# Substitutions in a two-helix minibinder against a Sushi domain-containing protein

## The starting design and how it sits

The target is a Sushi domain-containing protein from Euteleostomi; Sushi domains are small, β-rich modules held together by disulfide bonds. The binder is an 81-residue minibinder whose two helices both face the target. No binding was measured: the structures, and every effect described here, are the output of a structure prediction model.

Target sequence: MYCTDPGEVEHSTRLISDPVLLVGTTIQYTCNPGFVLEGSSLLTCYSRETGTPIWTSRLPHCVSEESLACDNPGLPENGYQILYKRLYLPGESLTFMCYEGFELMGEVTIKCILGQPSHWSGPLPICKGQSSHRH

Starting design: SERRRRRERELRRLRKTVQAYIRELQEMERRVRRAMRESRSAEESSKLSYVYKVLSKEADILYNVLIELSKALRAVLRERR

Folding the sequences together gives this model.
């Protein structure tokens, strides 16, 4: 008893434990650099009471890391970013600073939140000028 | 001085303009990425990948311009009387 080859996954490599694909065979998928695996990375051939053996899961997909990323949101007026990156993966944070003489209003740090599309947890902060004016 | 305040205004305007260009490039990158993902032709996907690389390089260049404009603005702000 053996399974049918479930196929290759674009932007991946795979390791097959037994090329005959007997019951008990495993296939491990690994995405190429720059891609993230969506779904199950390990498929196991198992026996059913009736019919041919089947795999434990559907094929995974390899999605580009950049398609899941947040774009760099730019700089606030009179402020800058602590660490520049063009793209931020979900879960990564971005921290802002204001130039001397400006006070940061809002969130000093925002986080890239996974979504469709991924988005920042909040807006850019505002760097407001300090006033020496008396009331 | 008025010359110092004029330089400050000009640098702020340039910095804002460069940021707007970067936002346009980011939008183009997103559109090209989507086209690459939806493409069913290896040849088309390869050509789109080259376009994406060029857009990314242009965005990085403009980001370096933005950094230098920001340094210049910071220097003008430090020159206050």
């Amino acid at each position: 008893m053996y399974c049918t080859d479930p196929g290759e996954v674009e932007h991946s490599t795979r390791l097959i434990s037994d090329p005959v694909l007997l019951v008990g065979t495993t296939i491990q998928y690994t995405c190429n650099p720059g891609f993230v695996l969506e779904g199950s990375s390990l498929l196991t051939c198992y026996s059913r009471e009736t019919g041919t053996p089947i795999w434990t899961s559907r094929l995974p997909h390899c999605v580009s890391e950049e398609s899941l990323a947040c774009d760099n949101p730019g700089l606030p007026e009179n402020g800058y970013q602590i660490l520049y990156k063009r793209l931020y993966l979900p879960g990564e944070s971005l921290t802002f600073m204001c130039y001397e003489g400006f006070e940061l209003m809002g969130e000093v740090t925002i986080k890239c939140i996974l979504g469709q599309p991924s988005h920042w947890s909040g807006p850019l902060p505002i760097c407001k000028g300090q006033s020496s004016h008396r009331h | 001085s008025e010359r110092r305040r004029r330089r400050e205004r000009e640098l702020r305007r340039l910095r804002k303009t460069v940021q707007a260009y970067i936002r346009e490039l980011q939008e183009m990158e997103r559109r090209v990425r989507r086209a690459m993902r939806e493409s069913r032709s290896a040849e088309e996907s390869s050509k789109l990948s080259y376009v994406y690389k060029v857009l990314s390089k242009e965005a990085d260049i403009l980001y370096n311009v933005l950094i230098e404009l920001s340094k210049a603005l910071r220097a003008v702000l430090r020159e206050r009387r």

In the modelled complex, helix 1 supplies much of the polar contact. Arg12 forms a salt bridge with target Glu77 and a hydrogen bond with target Asn78, while Arg30 and Arg33 pair with target Asp71. Glu29 pairs with target Arg86, although it also lies near the like-charged Asp71. Arg15 and Gln19 pack on target Leu75. Helix 2 is more greasy and aromatic: Tyr63 rests on target Asn72 and Tyr84, Leu66 covers target Leu75, and Leu73, Arg74 and Leu77 gather around target Tyr99. Tyr52 hydrogen-bonds to target Glu66.

## Phenylalanine in place of Ser70

Ser70 lies on helix 2, where its small side chain makes only light contact with target Leu75 and Tyr99. The substitution puts a large aromatic ring there.

Model output for this variant: strongly impaired binding to the target. The model settles on no reliable pose, so no new contacts can be read. A likely reason is size, since the ring needs room that serine does not. The working design remains the starting one.

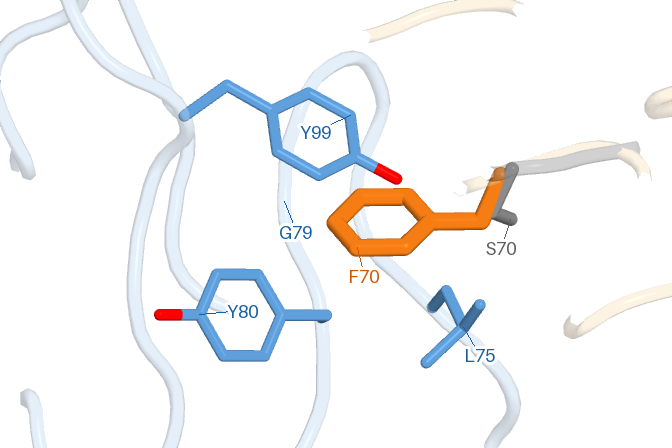
Phenylalanine (orange) in place of Ser70 (gray), laid onto the earlier design's pose, with target Leu75, Gly79, Tyr80 and Tyr99 in blue. These views use one predicted model apiece and draw its polar contacts as dashes; only those that persist from model to model count as bonds in the text.

## Asparagine in place of Arg12

Arg12, on helix 1, holds target Glu77 by a salt bridge and target Asn78 by a hydrogen bond. Asparagine is polar but shorter, and carries no charge.

Engineered into the working design, the substitution is predicted to loosen binding to the target by a wide margin. No dependable pose emerges. The inference is that asparagine cannot replace the charge pairing with Glu77. Arg12 stays.

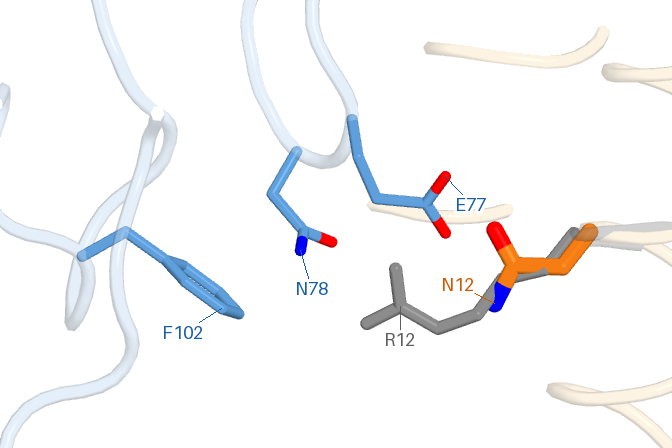
Asparagine in place of Arg12, laid onto the earlier design's pose, with target Glu77, Asn78 and Phe102.

## Methionine in place of Arg12

The same arginine, with the same two polar partners, is now exchanged for methionine, which is long and flexible but uncharged.

Judged against the working design, this variant's predicted hold on the target is looser, though the drop is smaller than with asparagine. Again the model gives no pose firm enough to interpret. Methionine offers neither a charge for Glu77 nor a hydrogen bond for Asn78, which probably contributes. The working design is unchanged.

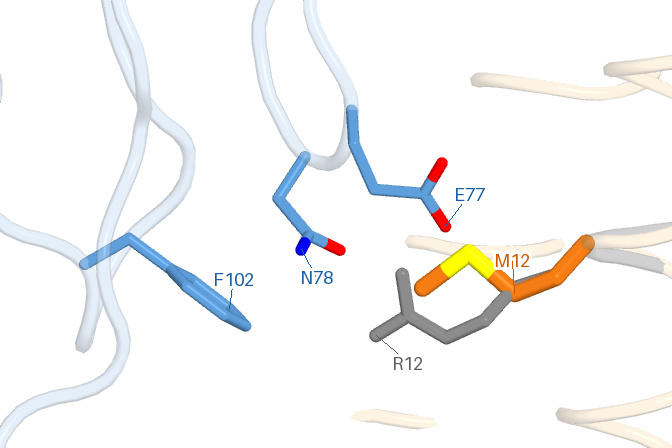
Methionine in place of Arg12, laid onto the earlier design's pose, with target Glu77, Asn78 and Phe102.

## Lysine in place of Arg12 and of Leu73

Two substitutions come together here. Arg12 has the contacts already described; Leu73, on helix 2, packs on target Tyr99. Both become lysine.

Model output for the pair: impaired binding to the target. Lys12 keeps the salt bridge with Glu77 but loses the hydrogen bond to Asn78. Lys73 still lies against Tyr99, while the binder's Arg15 no longer packs on target Leu75. Swapping a greasy leucine for a charged lysine beside an aromatic ring may cost something, but the two changes cannot be separated. Neither is kept.

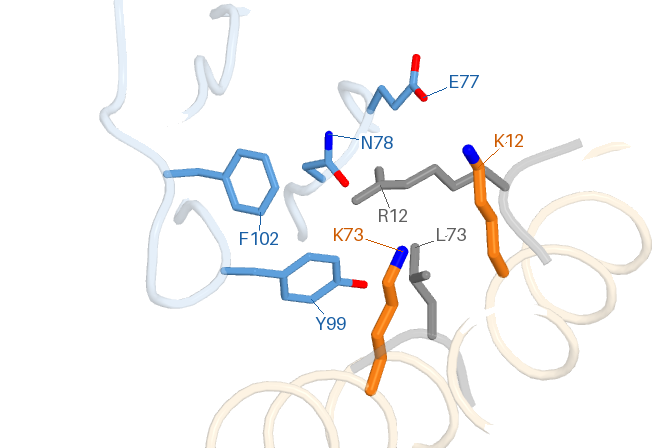
Lysine in place of Arg12 and of Leu73, with target Glu77, Asn78, Tyr99 and Phe102.

## Lysine in place of Arg23, alanine in place of Ser56

Arg23, on helix 1, has no steady contact with the target. Ser56, on helix 2, only grazes target Arg86. The first substitution keeps the positive charge; the second removes a hydroxyl group.

Engineered into the working design, the pair is predicted to tighten binding to the target. Lys23 now hydrogen-bonds to the backbone of target Pro73, and Ala56 touches Arg86 as lightly as serine did. Two salt bridges disappear elsewhere, Arg12 with Glu77 and Arg33 with Asp71, so the gain is not a matter of counting charge pairs. The new hydrogen bond may help, but credit cannot be divided. Both substitutions are carried forward.

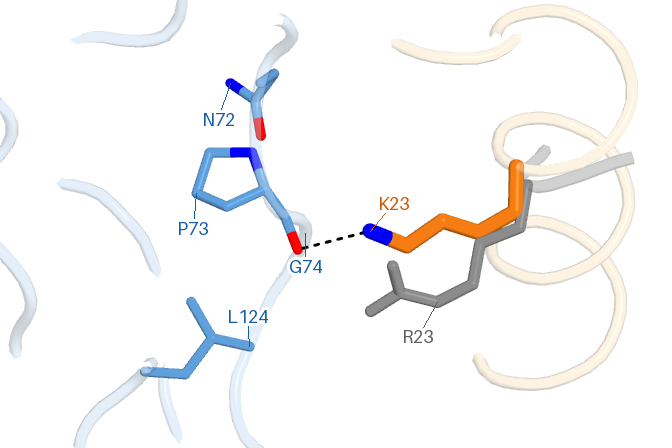
Lysine in place of Arg23, with target Asn72, Pro73, Gly74 and Leu124.

## Alanine in place of Leu66, glutamine in place of Arg74

Both positions are on helix 2. Leu66 packs on target Leu75. Arg74 hydrogen-bonds to target Tyr80 and packs on both Tyr80 and Tyr99. The new side chains are smaller and uncharged.

Judged against the working design, this variant's predicted hold on the target is looser. Ala66 hardly reaches Leu75, and Gln74 keeps Tyr99 but gives up Tyr80. The backbone hydrogen bond from Ser70 to Tyr99 is also lost, while Ala56 gains packing on Arg86. Reduced side-chain cover is a plausible cause, with the share of each substitution unknown. Leu66 and Arg74 are retained.

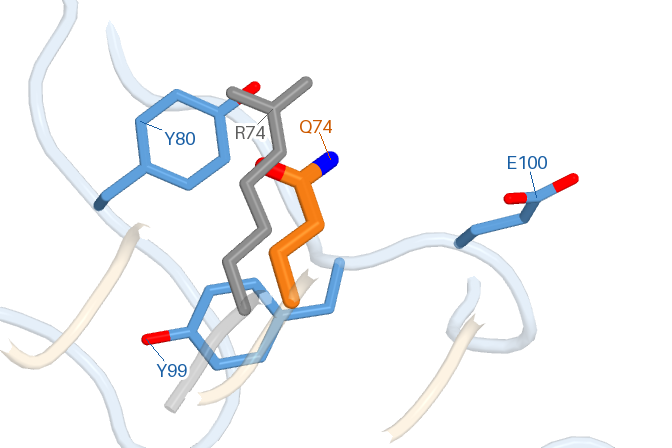
Glutamine in place of Arg74, with target Tyr80, Tyr99 and Glu100.

## Methionine in place of Lys23

Lys23, now part of the working design, hydrogen-bonds to the backbone of target Pro73. Methionine is of similar length but has no charge and no hydrogen to donate.

Model output for this variant: strongly impaired binding to the target. The pose is too uncertain to show what methionine does. Loss of the polar contact is one possible reason, though it seems small for so large an effect. Lys23 stays.

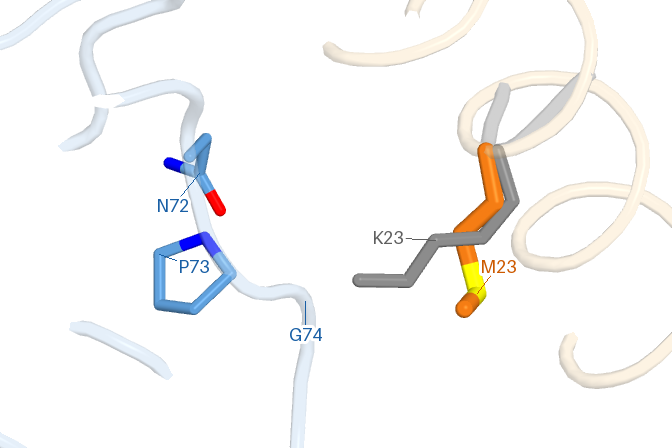
Methionine in place of Lys23, laid onto the earlier design's pose, with target Asn72, Pro73 and Gly74.

## Glutamine in place of Ile67

Ile67, on helix 2, packs on target Tyr84. Glutamine is polar but still long enough to lie against a neighbour.

Engineered into the working design, the substitution is predicted to tighten binding to the target. Gln67 still packs on Tyr84, so its own contact does not explain the gain. Around it, Arg15 now packs on Tyr99, Tyr52 hydrogen-bonds to Arg86 and Ala56 packs on Arg86. In exchange, Gln19 and Lys23 lose their hydrogen bonds to the backbones of Leu75 and Pro73, and Gln26 its packing on Asp71. Glutamine at position 67 joins the working design.

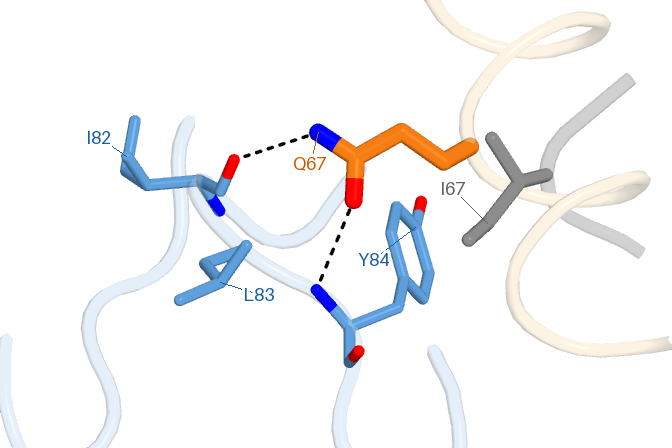
Glutamine in place of Ile67, with target Ile82, Leu83 and Tyr84.

## Aspartate in place of Arg4

Arg4 is near the start of helix 1 and has no steady contact with the target. Aspartate reverses its charge.

Judged against the working design, this variant's predicted hold on the target is neither firmer nor looser. Asp4 finds no steady partner either, which fits a position outside the interface. The working design keeps Arg4.

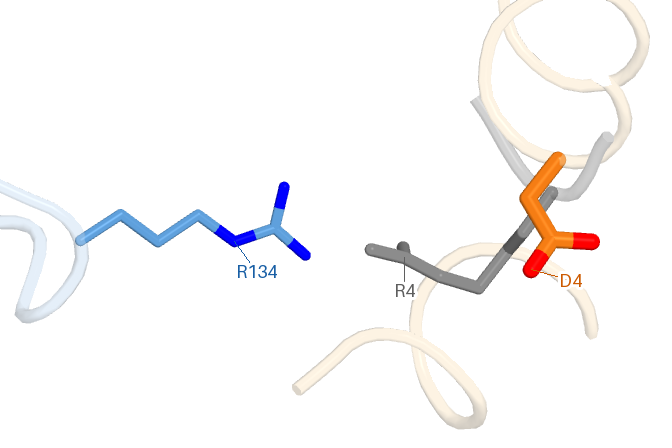
Aspartate in place of Arg4, with target Arg134.

## Alanine in place of Glu29, valine in place of Tyr63

Glu29, on helix 1, forms a salt bridge with target Arg86. Tyr63, on helix 2, packs on target Asn72, Tyr84, Lys85 and Arg86. Alanine removes the charge, and valine replaces a broad ring with a small greasy group.

Model output for the pair: strongly impaired binding to the target. No trustworthy pose results. Both changes remove something that engages Arg86, a reasonable suspect, but the pair does not show which matters more. Neither is adopted.

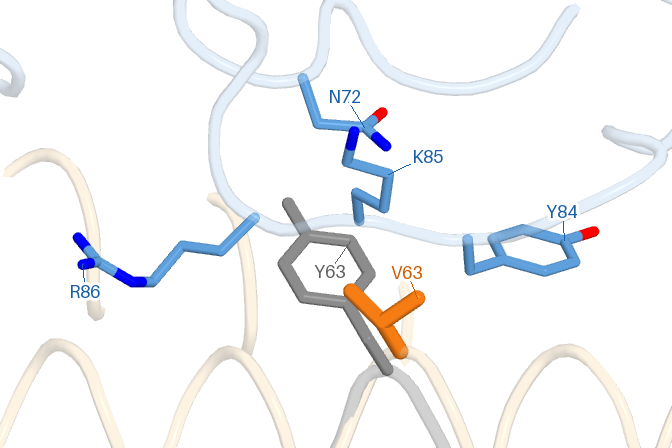
Valine in place of Tyr63, laid onto the earlier design's pose, with target Asn72, Tyr84, Lys85 and Arg86.

## Arginine in place of Gln19, methionine in place of Arg74

Gln19, on helix 1, packs on target Leu75. Arg74, on helix 2, hydrogen-bonds to target Tyr80 and packs on Tyr80 and Tyr99. One position gains a positive charge and the other loses one.

Engineered into the working design, the pair is predicted to loosen binding to the target severely. The model leaves the placement unresolved. Methionine cannot make arginine's hydrogen bond to Tyr80, which may matter, but the contribution of Arg19 is unknown. Gln19 and Arg74 remain.

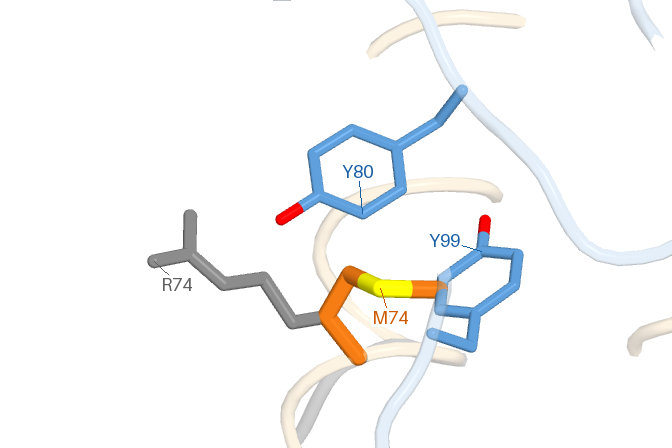
Methionine in place of Arg74, laid onto the earlier design's pose, with target Tyr80 and Tyr99.

## Glycine in place of Glu29, alanine in place of Leu73

Glu29 pairs with target Arg86, and Leu73 packs on target Tyr99. Glycine leaves no side chain at the first position; alanine leaves a short one at the second.

Judged against the working design, this variant's predicted hold on the target is far looser. No contacts can be assigned with confidence. Lost charge pairing and lost greasy surface are both plausible causes, and glycine may also loosen the helix. The working design stands.

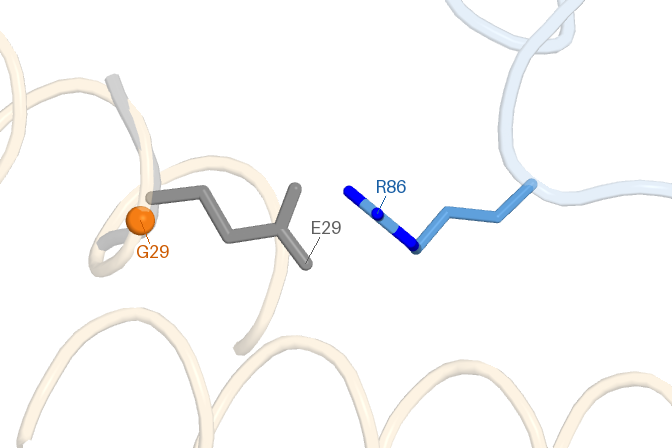
Glycine in place of Glu29, laid onto the earlier design's pose, with target Arg86.

## Lysine in place of Tyr52, glycine in place of Leu73

Tyr52, on helix 2, hydrogen-bonds to target Glu66 and Arg86, while Leu73 packs on target Tyr99. Lysine brings a positive charge, and glycine removes the leucine side chain.

Model output for the pair: strongly impaired binding to the target. Here the pose is readable. Lys52 forms a salt bridge with Glu66 but drops Arg86, and Gly73 scarcely meets Tyr99. Arg12 regains its salt bridge with Glu77 yet loses Asn78; Arg15 trades packing on Tyr99 for a hydrogen bond to it. Gln19 regains its hydrogen bond to the Leu75 backbone, and Tyr63 leaves Lys85. The added polar contacts evidently do not compensate in the model, perhaps because greasy cover of Tyr99 is lost. Neither substitution is kept.

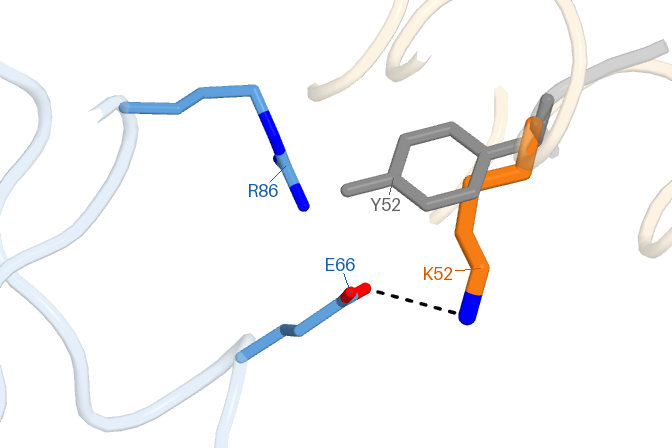
Lysine in place of Tyr52, with target Glu66 and Arg86.

## Phenylalanine in place of Glu29

Glu29, with its salt bridge to target Arg86, is changed alone this time, to a large uncharged ring.

Engineered into the working design, the substitution is predicted to loosen binding to the target by a wide margin. The pose is again unreliable. Loss of the negative charge facing Arg86 is the simplest inference, though the ring's bulk may add to it. Glu29 stays.

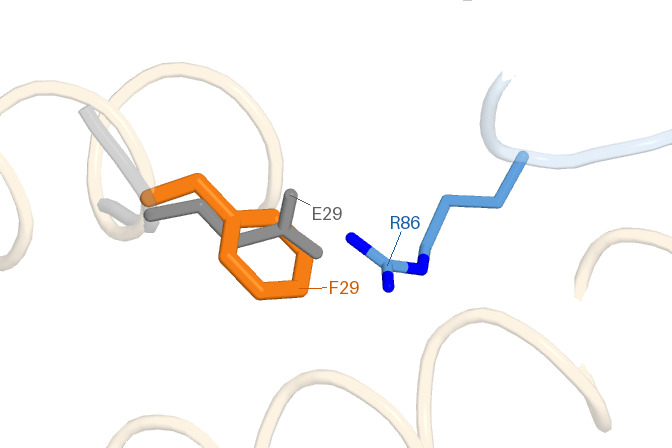
Phenylalanine in place of Glu29, laid onto the earlier design's pose, with target Arg86.

## Phenylalanine in place of Tyr63, lysine in place of Glu68

Tyr63 packs on target Asn72, Tyr84, Lys85 and Arg86. Glu68, also on helix 2, has no steady contact with the target. Phenylalanine keeps the ring without its hydroxyl; lysine reverses a charge.

Judged against the working design, this variant's predicted hold on the target is firmer. Phe63 still packs on Asn72, Tyr84 and Arg86 but leaves Lys85, Lys68 touches nothing steadily, and Ser70 no longer packs on Tyr84. The contacts do not account for the gain, nor do they show which substitution brings it. Both enter the working design.

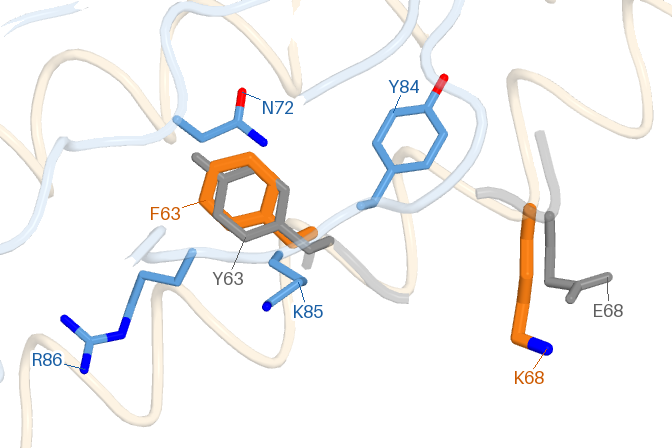
Phenylalanine in place of Tyr63 and lysine in place of Glu68, with target Asn72, Tyr84, Lys85 and Arg86.

## Alanine in place of Glu10, glutamate in place of Arg40

Glu10, on helix 1, and Arg40, in the loop between the helices, both lack steady contact with the target. One charge is removed and the other reversed.

Model output for the pair: unaltered binding to the target. Neither new residue finds a steady partner, consistent with positions away from the interface. The working design keeps Glu10 and Arg40.

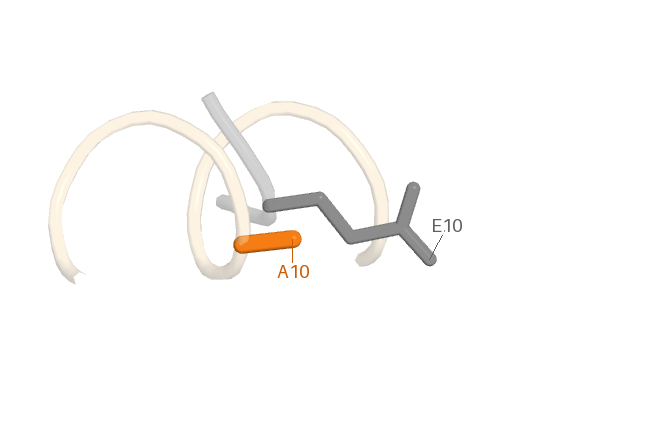
Alanine in place of Glu10, with no target residue close enough to be drawn.

## The final design

The best design overall carries Lys23, Ala56, Phe63, Gln67 and Lys68, and its predicted binding is much stronger than that of the starting design.

Final design: SERRRRRERELRRLRKTVQAYIKELQEMERRVRRAMRESRSAEESSKLSYVYKVLAKEADILFNVLQKLSKALRAVLRERR

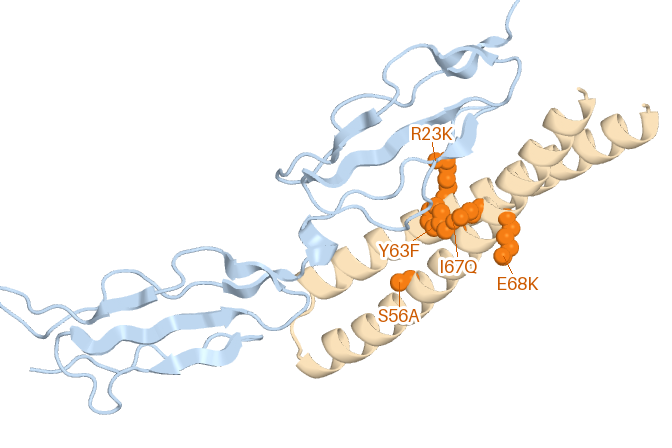
The whole final complex, with the target in pale blue, the binder in pale orange and the side chains that differ from the start as orange spheres.

## What this target wants from a binder

The predictions favor a charged and polar helix 1 beside a helix 2 that covers the target's aromatic residues. At position 29 they favor glutamate, facing target Arg86: phenylalanine alone is costly, and alanine and glycine fail in pairs. Position 12 favors arginine. Lysine, tested only in a pair, falls short even with the Glu77 salt bridge intact, and the final design keeps the hydrogen bond to Asn78 without that bridge. Arg30, paired with Asp71, is untested.

On helix 2, position 63 appears to want an aromatic ring over Asn72, Tyr84 and Arg86, since phenylalanine is accepted and valine is not, though both were tested in pairs. Leucine at 73 and arginine at 74, around Tyr99 and Tyr80, look worth keeping, as do Leu66 and Tyr52, but every test of these four was paired. Position 70 is best kept small. Position 67 prefers glutamine to isoleucine against Tyr84.

At position 23, lysine is favored over methionine, yet its hydrogen bond to Pro73 is absent from the final design, so the reason remains open. Changes at positions 4, 10 and 40, away from the interface, have little predicted effect. What the predictions advise against is bulk at position 70, loss of charge at 12 or 29, and trimming the side chains that cover Leu75 and Tyr99.